# Mutating a minibinder against an Asgard pyridoxamine 5'-phosphate oxidase domain protein

The target is a pyridoxamine 5'-phosphate oxidase N-terminal domain-containing protein from the Asgard group.

Target sequence: MKCMKIEDVIDYFKTQPLMYLATIDGDKPKVRPMTLIYHKDTCWFVSIAGRKKIKELEANSFVEFAINPQDREDMSTIRGTGKTILIDDAEIRQDLANAIPWFDGYWESAEDPRFYLYKIDLEKISVQIPVKRDIHIFDLKTGDTEIKSE

Starting minibinder: GNPLLREISAEEAKKEVEEFKEEAKKMTPEEKEDAIDYLDDVAMVNSAQGYPNMTALNKGIVAAAEA

Folding the sequences together gives this model.
Amino acid sequence: MKCMKIEDVIDYFKTQPLMYLATIDGDKPKVRPMTLIYHKDTCWFVSIAGRKKIKELEANSFVEFAINPQDREDMSTIRGTGKTILIDDAEIRQDLANAIPWFDGYWESAEDPRFYLYKIDLEKISVQIPVKRDIHIFDLKTGDTEIKSE
Amino acid sequence: GNPLLREISAEEAKKEVEEFKEEAKKMTPEEKEDAIDYLDDVAMVNSAQGYPNMTALNKGIVAAAEA
Repeated sequence: MKCMKIEDVIDYFKTQPLMYLATIDGDKPKVRPMTLIYHKDTCWFVSIAGRKKIKELEANSFVEFAINPQDREDMSTIRGTGKTILIDDAEIRQDLANAIPWFDGYWESAEDPRFYLYKIDLEKISVQIPVKRDIHIFDLKTGDTEIKSE
Repeated sequence: GNPLLREISAEEAKKEVEEFKEEAKKMTPEEKEDAIDYLDDVAMVNSAQGYPNMTALNKGIVAAAEA
């Protein structure tokens, strides 16, 4: 019997999937579609300057995302929780600009002041397993794995 | 699948931008700002997934709302 491993989830992240990213706006949740960017063992996302999520993340860096893998039988809803970090480092910005094939459609260069790059410092990932009706929870800070019945 | 991530023709994208211009006449500045904020995110997702006409649609709507 194949056990779900964190590597199976990471392999899915490499497809740079659609995620719905939740932020906090005061005492209210906000959610929108984003692209999860996986690069150098890290999850990232990007935004254009002036969007509401930027001020939300500045005030409260906690996030959760949900991904619903399409056409998969071995995993369904993936949830990730963690904190965001706005990246100002020029080398990291250039690295991510090079790694994003559609970057030039939005920004002139990695130095563009309209280019906002966020790292997601993930704390936990959960994965629903449809056939077994289990949820696998990976605590990325401790390395612990928990399996719960739905 | 996903209704956000779909292939459309360039002509359909242009038609939907023009329809939005008519709807925008009825919107408050706040409603326009909310639509812009959301549709920029949708445009970026379509860029990442390789749907250029959906990207053009969403960018066209944002540009029309900002004008």

Nothing here was measured: every structure and every effect on binding is a model's prediction.

## Asp37Leu + Ala48Glu

Asp37Leu + Ala48Glu makes predicted binding weaker. In the starting design, Asp37 hydrogen-bonds to the backbone of target Lys52, and Ala48 rests against target Thr35 and Trp102. The variant cannot be placed reliably on the target. A carboxylate beside the tryptophan may be costly, but neither mutation can be singled out, and both are dropped.

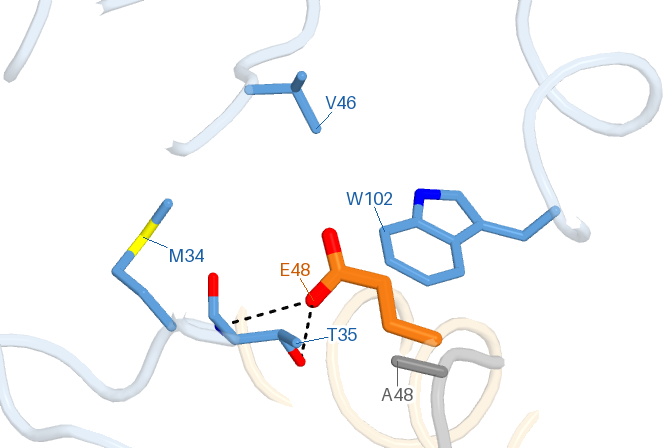
Ala48Glu near target Met34, Thr35, Val46 and Trp102, with the old side chain gray, the new one orange and the target's residues blue. Dashes in these pictures mark polar contacts in a single prediction; the discussion ignores those that don't recur across predictions.

## Asp40Asn

Once Asp40Asn is in the sequence, affinity is expected to be unchanged. The amide, on binder helix 2, still lies against target Arg51 but gives up the salt bridge. That charge pair appears dispensable, though with nothing gained, Asp40 stays.

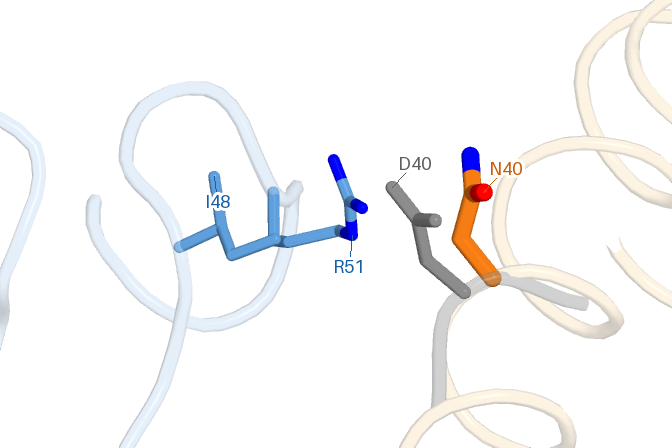
Asp40Asn beside target Ile48 and Arg51.

## Asp37Gly

When Asp37Gly is introduced into the best design so far, modelled binding holds steady. Glycine loses the contact and hydrogen bond with target Lys52 and only grazes target Arg51, while binder Asp40 picks up target Ile48. The Asp37 side chain seems to contribute little on balance.

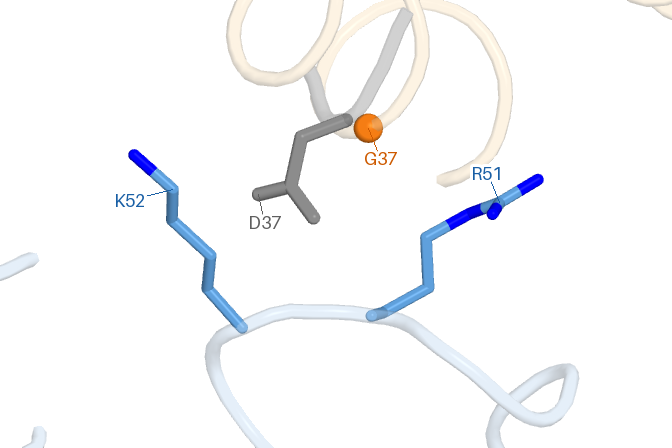
Asp37Gly with target Arg51 and Lys52.

## Ala43Asp

Ala43Asp makes computed binding weaker. This helix 2 position keeps its backbone hydrogen bond to target Tyr106, and the aspartate adds another bond and some packing there. Binder Lys59, however, loses target Gly105 and Tyr106. Perhaps stripping water from a carboxylate beside the ring costs more than the new bond returns.

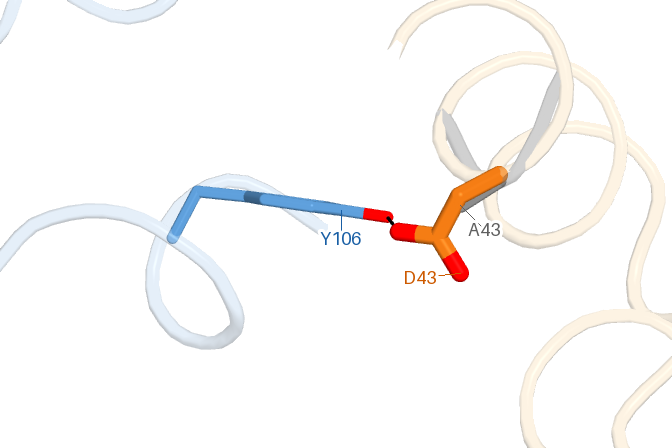
Ala43Asp next to target Tyr106.

## Ala48Met + Lys59Tyr

With Ala48Met + Lys59Tyr in the sequence, predicted affinity is lower. Methionine keeps alanine's contacts with target Thr35 and Trp102 and reaches Gln16 too. On binder helix 3, Tyr59 stays against target Tyr106 and hydrogen-bonds to it, replacing lysine's bond to the target Gly105 backbone. These contacts neither explain the decline nor show which mutation causes it.

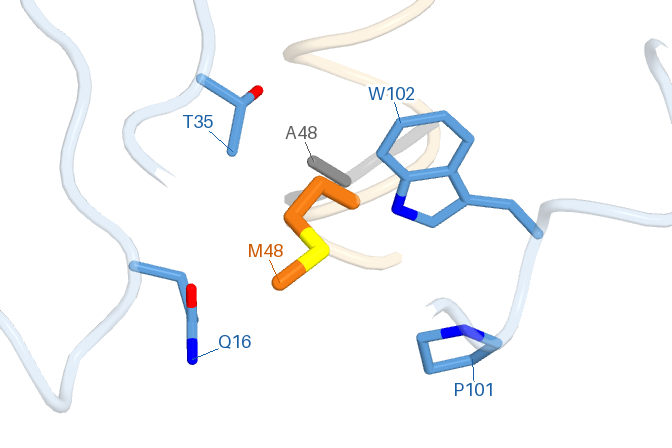
Ala48Met among target Gln16, Thr35, Pro101 and Trp102.

## Asp37Glu

When Asp37Glu enters the best design so far, predicted binding stays level. The longer side chain touches target Arg51 and Lys52, hydrogen-bonds to the backbones of Lys52 and Lys53, and forms a salt bridge with Lys53. An acid suits this basic patch, yet does no better than glycine, possibly because water competes for the same groups.

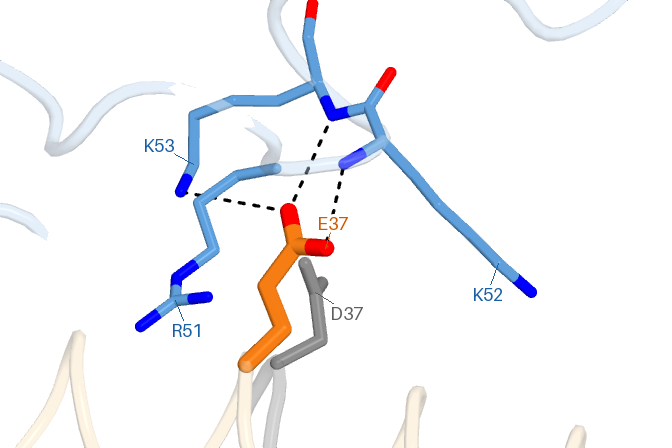
Asp37Glu alongside target Arg51, Lys52 and Lys53.

## Asp37Glu + Lys59Glu

Asp37Glu + Lys59Glu makes modelled binding no different. Binder Glu37 engages the basic patch as before, while Glu59 lets go of target Gly105 and Tyr106. Since Asp37Glu alone is neutral, the lysine's contacts look expendable, at least in this pairing. The starting design remains the best so far.

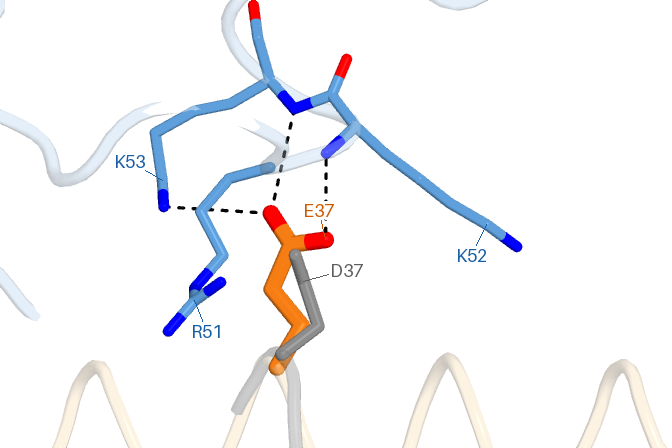
Asp37Glu in the double mutant, with target Arg51, Lys52 and Lys53.

## Met44Tyr

Once Met44Tyr is in place, affinity is predicted to be lower. Met44 projects from helix 2 into a hydrophobic pocket of target Ile48, Trp102, Tyr106 and Trp107. Tyrosine keeps the aromatic neighbors, reaches target Val46 and Ser47, and hydrogen-bonds to the backbone of target Ile48. That bond may not repay the cost of burying a hydroxyl.

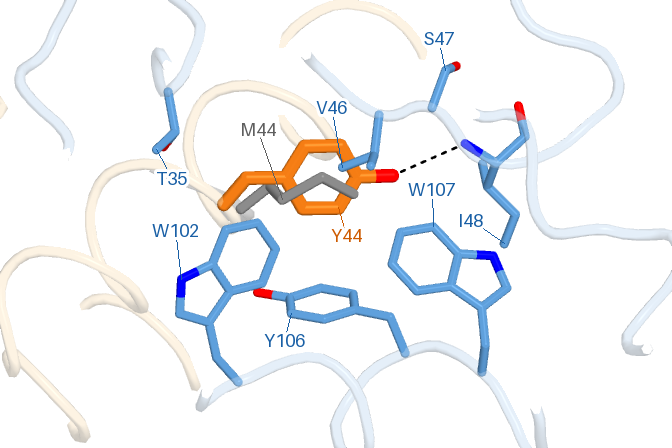
Met44Tyr amid target Val46, Ile48, Trp102, Tyr106 and Trp107.

## Val45Ile

When Val45Ile is introduced into the best design so far, predicted binding improves. Isoleucine keeps valine's contacts with target Leu18, Pro33 and Met34 and gains a backbone hydrogen bond to Thr35. Along helix 2, Ile36, Asp40 and Ala43 gain contacts, while Asp41, Ala48 and Gln49 lose some. The extra methyl group plausibly seats the helix better on this nonpolar surface. Val45Ile is carried forward.

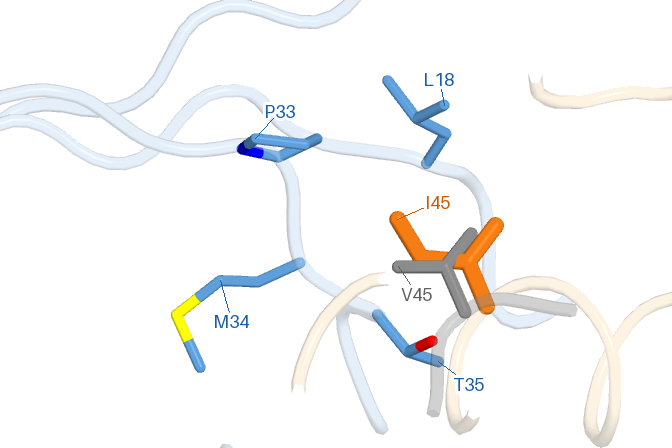
Val45Ile against target Leu18, Pro33, Met34 and Thr35.

## Asp34Trp + Ile45Tyr

Asp34Trp + Ile45Tyr leaves computed binding about the same. Binder Trp34 loses the salt bridge to target Lys52 and finds no lasting partner, and Tyr45 retains only target Leu18. The contacts do not explain why these losses are tolerated. Asp34 and Ile45 stay in the binder.

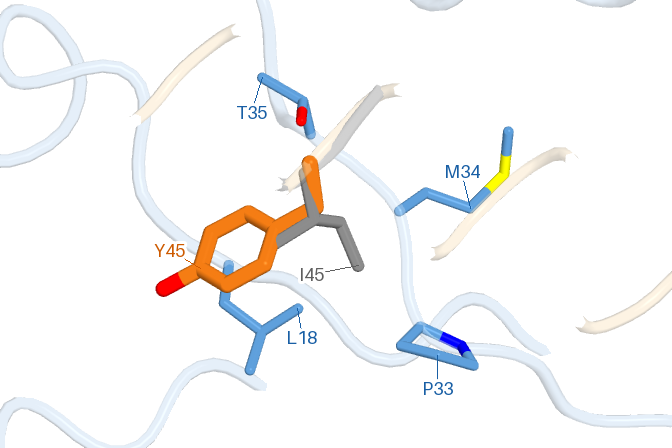
Ile45Tyr with target Leu18, Pro33, Met34 and Thr35.

## Ser47Val

With Ser47Val in the binder, expected affinity is unchanged. This helix 2 serine touches target Trp102 and Tyr106 and hydrogen-bonds to the latter; valine keeps only Trp102. Nonpolar contact may make up for the lost bond, helped by binder Ala48 and Gln49 regaining target Thr35 and Gln16. The serine is retained.

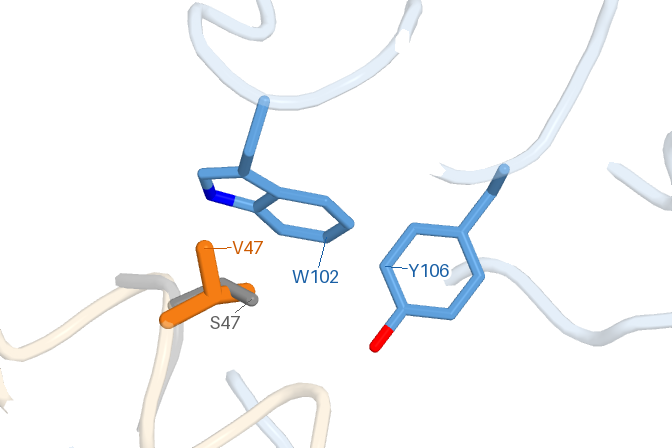
Ser47Val beside target Trp102 and Tyr106.

## Asn2Asp

When Asn2Asp is added to the best design so far, modelled binding declines. Asn2, in the binder's N-terminal loop, only brushes target Leu18, whereas aspartate makes a backbone hydrogen bond to target Gln70. Farther off, binder Ala43 loses its packing against target Tyr106. These small changes offer no clear explanation.

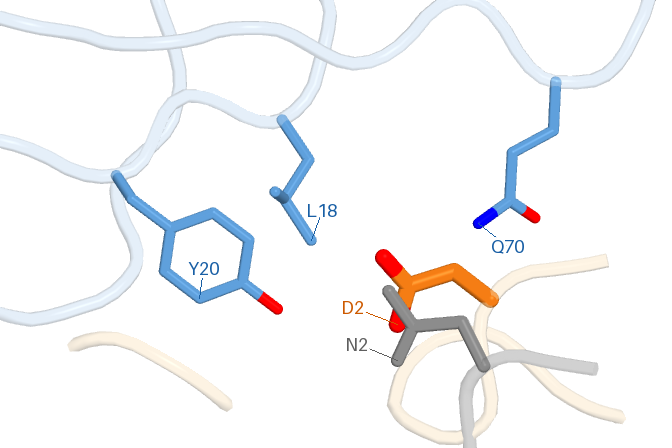
Asn2Asp near target Leu18, Tyr20 and Gln70.

## Met44Phe

Met44Phe makes predicted binding stronger. The ring keeps methionine's contacts with target Ile48, Trp102, Tyr106 and Trp107 and adds Val46, although the position's backbone hydrogen bonds drop out. Set beside the earlier tyrosine variant, this suggests that the pocket welcomes a ring without a polar tip. Met44Phe joins Val45Ile in the best design so far.

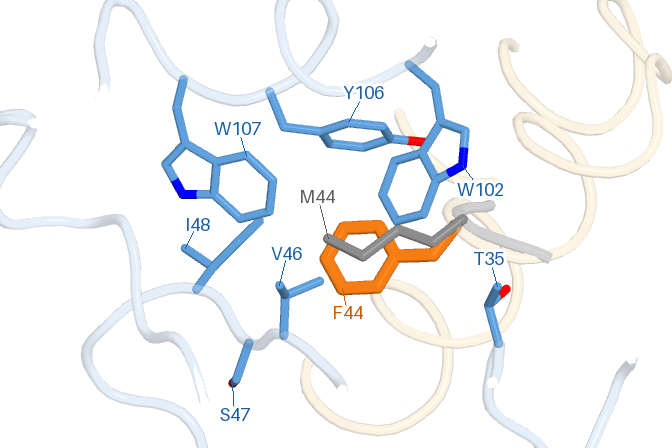
Met44Phe amid target Val46, Ile48, Trp102, Tyr106 and Trp107.

## Asp40Arg

Once Asp40Arg is in the sequence, computed affinity is far lower. Arginine still touches target Arg51, but the salt bridge and the contact with target Ile48 disappear, and the binder shifts. Asparagine lost that bridge harmlessly, so the likelier trouble is a bulky positive side chain facing the basic patch.

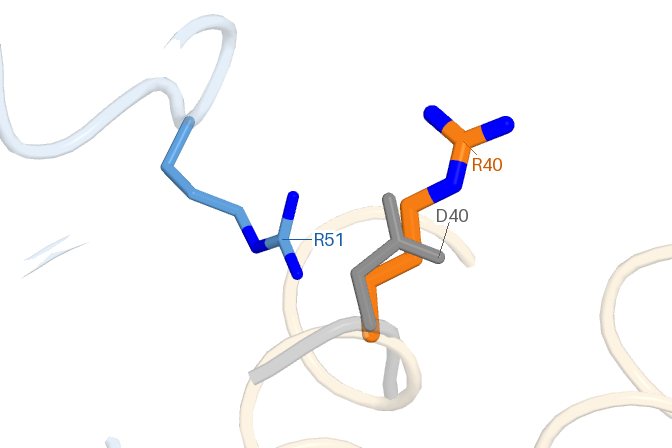
Asp40Arg at target Arg51, with the old binder laid onto the new pose.

## Ala48Ile

When Ala48Ile is introduced into the best design so far, predicted binding falls sharply. Isoleucine keeps target Trp102 and adds packing and a backbone hydrogen bond with Tyr106, but binder Ile36 and Asp37 lose target Arg51. The branched side chain may pry the helix from its seat, consistent with the declines in both double mutants that enlarge Ala48.

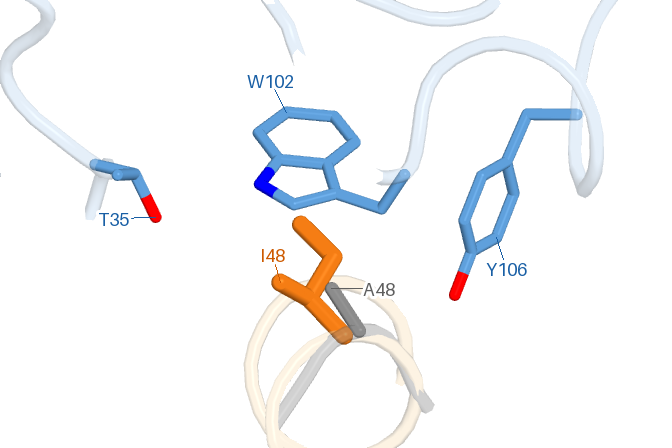
Ala48Ile near target Thr35, Trp102 and Tyr106, with the old binder superposed on the new pose.

## Ser47Ala

Ser47Ala makes modelled binding much weaker. Serine's contacts with target Trp102 and Tyr106 cannot be compared with alanine's, because the variant has no dependable placement. Valine also lacks the hydroxyl and was tolerated, so alanine may be too small to compensate, or the hydrogen bond may matter more with Phe44 in the binder.

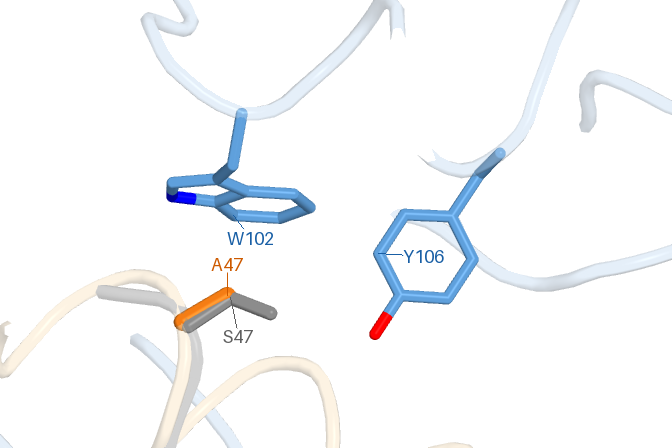
Ser47Ala with target Trp102 and Tyr106.

## Asp41Phe + Gln49Asn

With Asp41Phe + Gln49Asn in helix 2, affinity is expected to be far lower. Phe41 keeps target Met34 and spreads onto Leu18 and Pro33, but forfeits the salt bridge to target Lys53. Asn49 loses glutamine's faint contact with target Gln16 and Leu18, and the whole binder moves. Swapping the acid for a ring seems the greater disruption, but neither mutation is tested alone.

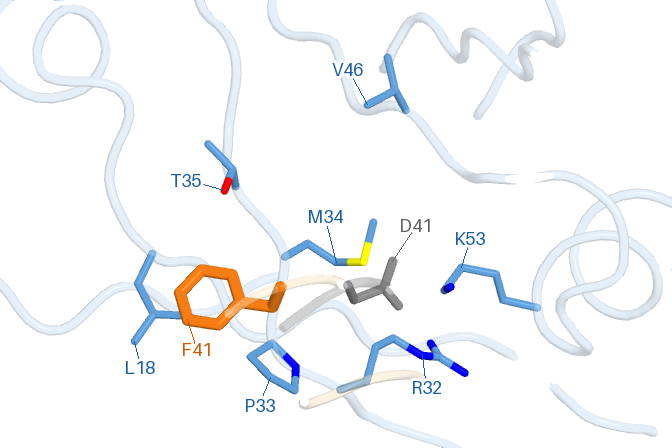
Asp41Phe among target Leu18, Arg32, Pro33, Met34 and Lys53.

## Asn2Met

When Asn2Met enters the best design so far, computed binding holds steady. The loop residue trades a glancing contact with target Leu18 for one with Gln70, and the mutation is not kept. The earlier decline with aspartate may therefore reflect its charge more than any need for asparagine.

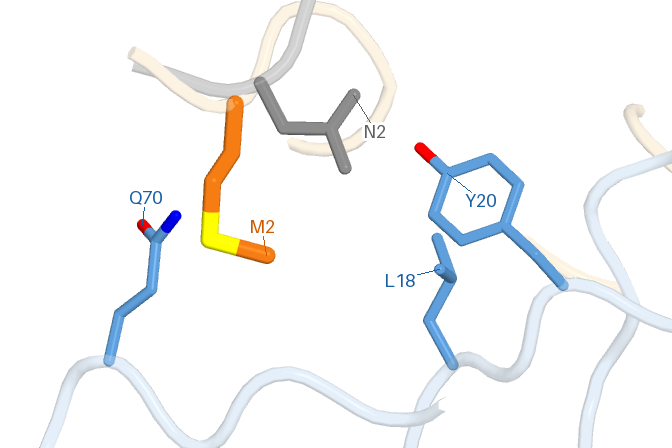
Asn2Met near target Leu18, Tyr20 and Gln70.

## Gly1Asn + Glu33Gln

Gly1Asn + Glu33Gln makes predicted binding stronger. Binder residue 1 has no stable target contact before or after. On helix 2, Glu33 lay against target Lys52, while glutamine only skims Gly50, Arg51 and Lys52. Binder Leu4 and Leu5 settle onto target Leu18, and binder Asp37 leaves target Lys53 to hydrogen-bond with the Lys52 backbone. Better loop packing could account for the gain, but neither mutation can be credited separately. Both are kept.

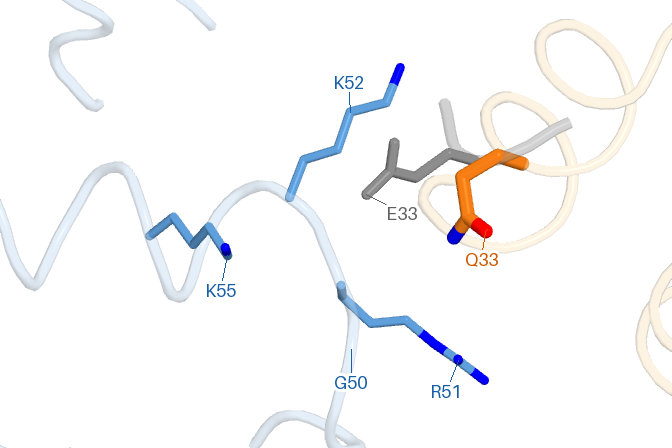
Glu33Gln beside target Gly50, Arg51, Lys52 and Lys55.

## Gly1Asn + Glu33Gln + Met44Phe + Val45Ile

The best design overall carries these four mutations. It is predicted to bind far better than the start, and its interface is modelled with confidence.

Final sequence: NNPLLREISAEEAKKEVEEFKEEAKKMTPEEKQDAIDYLDDVAFINSAQGYPNMTALNKGIVAAAEA

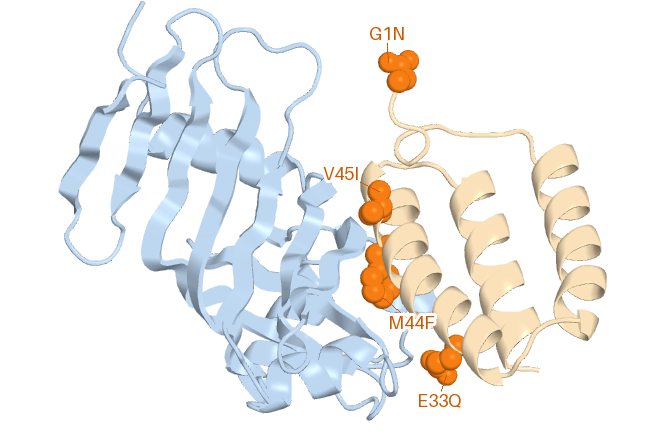
The final complex, with the target pale blue, the binder pale orange and the side chains that differ from the start as orange spheres.

## What this target wants from a binder

The predictions favor a helix with a closely fitted hydrophobic center. Binder position 44 does best with phenylalanine, in the pocket of target Val46, Ile48, Trp102, Tyr106 and Trp107. Position 45 prefers isoleucine to valine against target Leu18, Pro33 and Met34, a surface that binder Leu4 and Leu5 help cover. Beside target Trp102, the favored binder residues are a small alanine at 48 and serine at 47, with valine tolerated at 47 in the Met44 background.

Binder acids at 34, 37, 40 and 41 face target Arg51, Lys52 and Lys53. The charges at 37 and 40 can each be removed without predicted loss. Asp41 is prudent to keep, though its evidence comes only from a double mutant.

The predictions argue most strongly against binder arginine at 40, isoleucine at 48, alanine at 47 and Asp41Phe + Gln49Asn. They also disfavor tyrosine at 44 and aspartate at 2 or 43. Added hydrogen bonds and salt bridges are a poor guide here: the gains traceable to single mutations come from modestly larger nonpolar side chains at positions already facing nonpolar surface.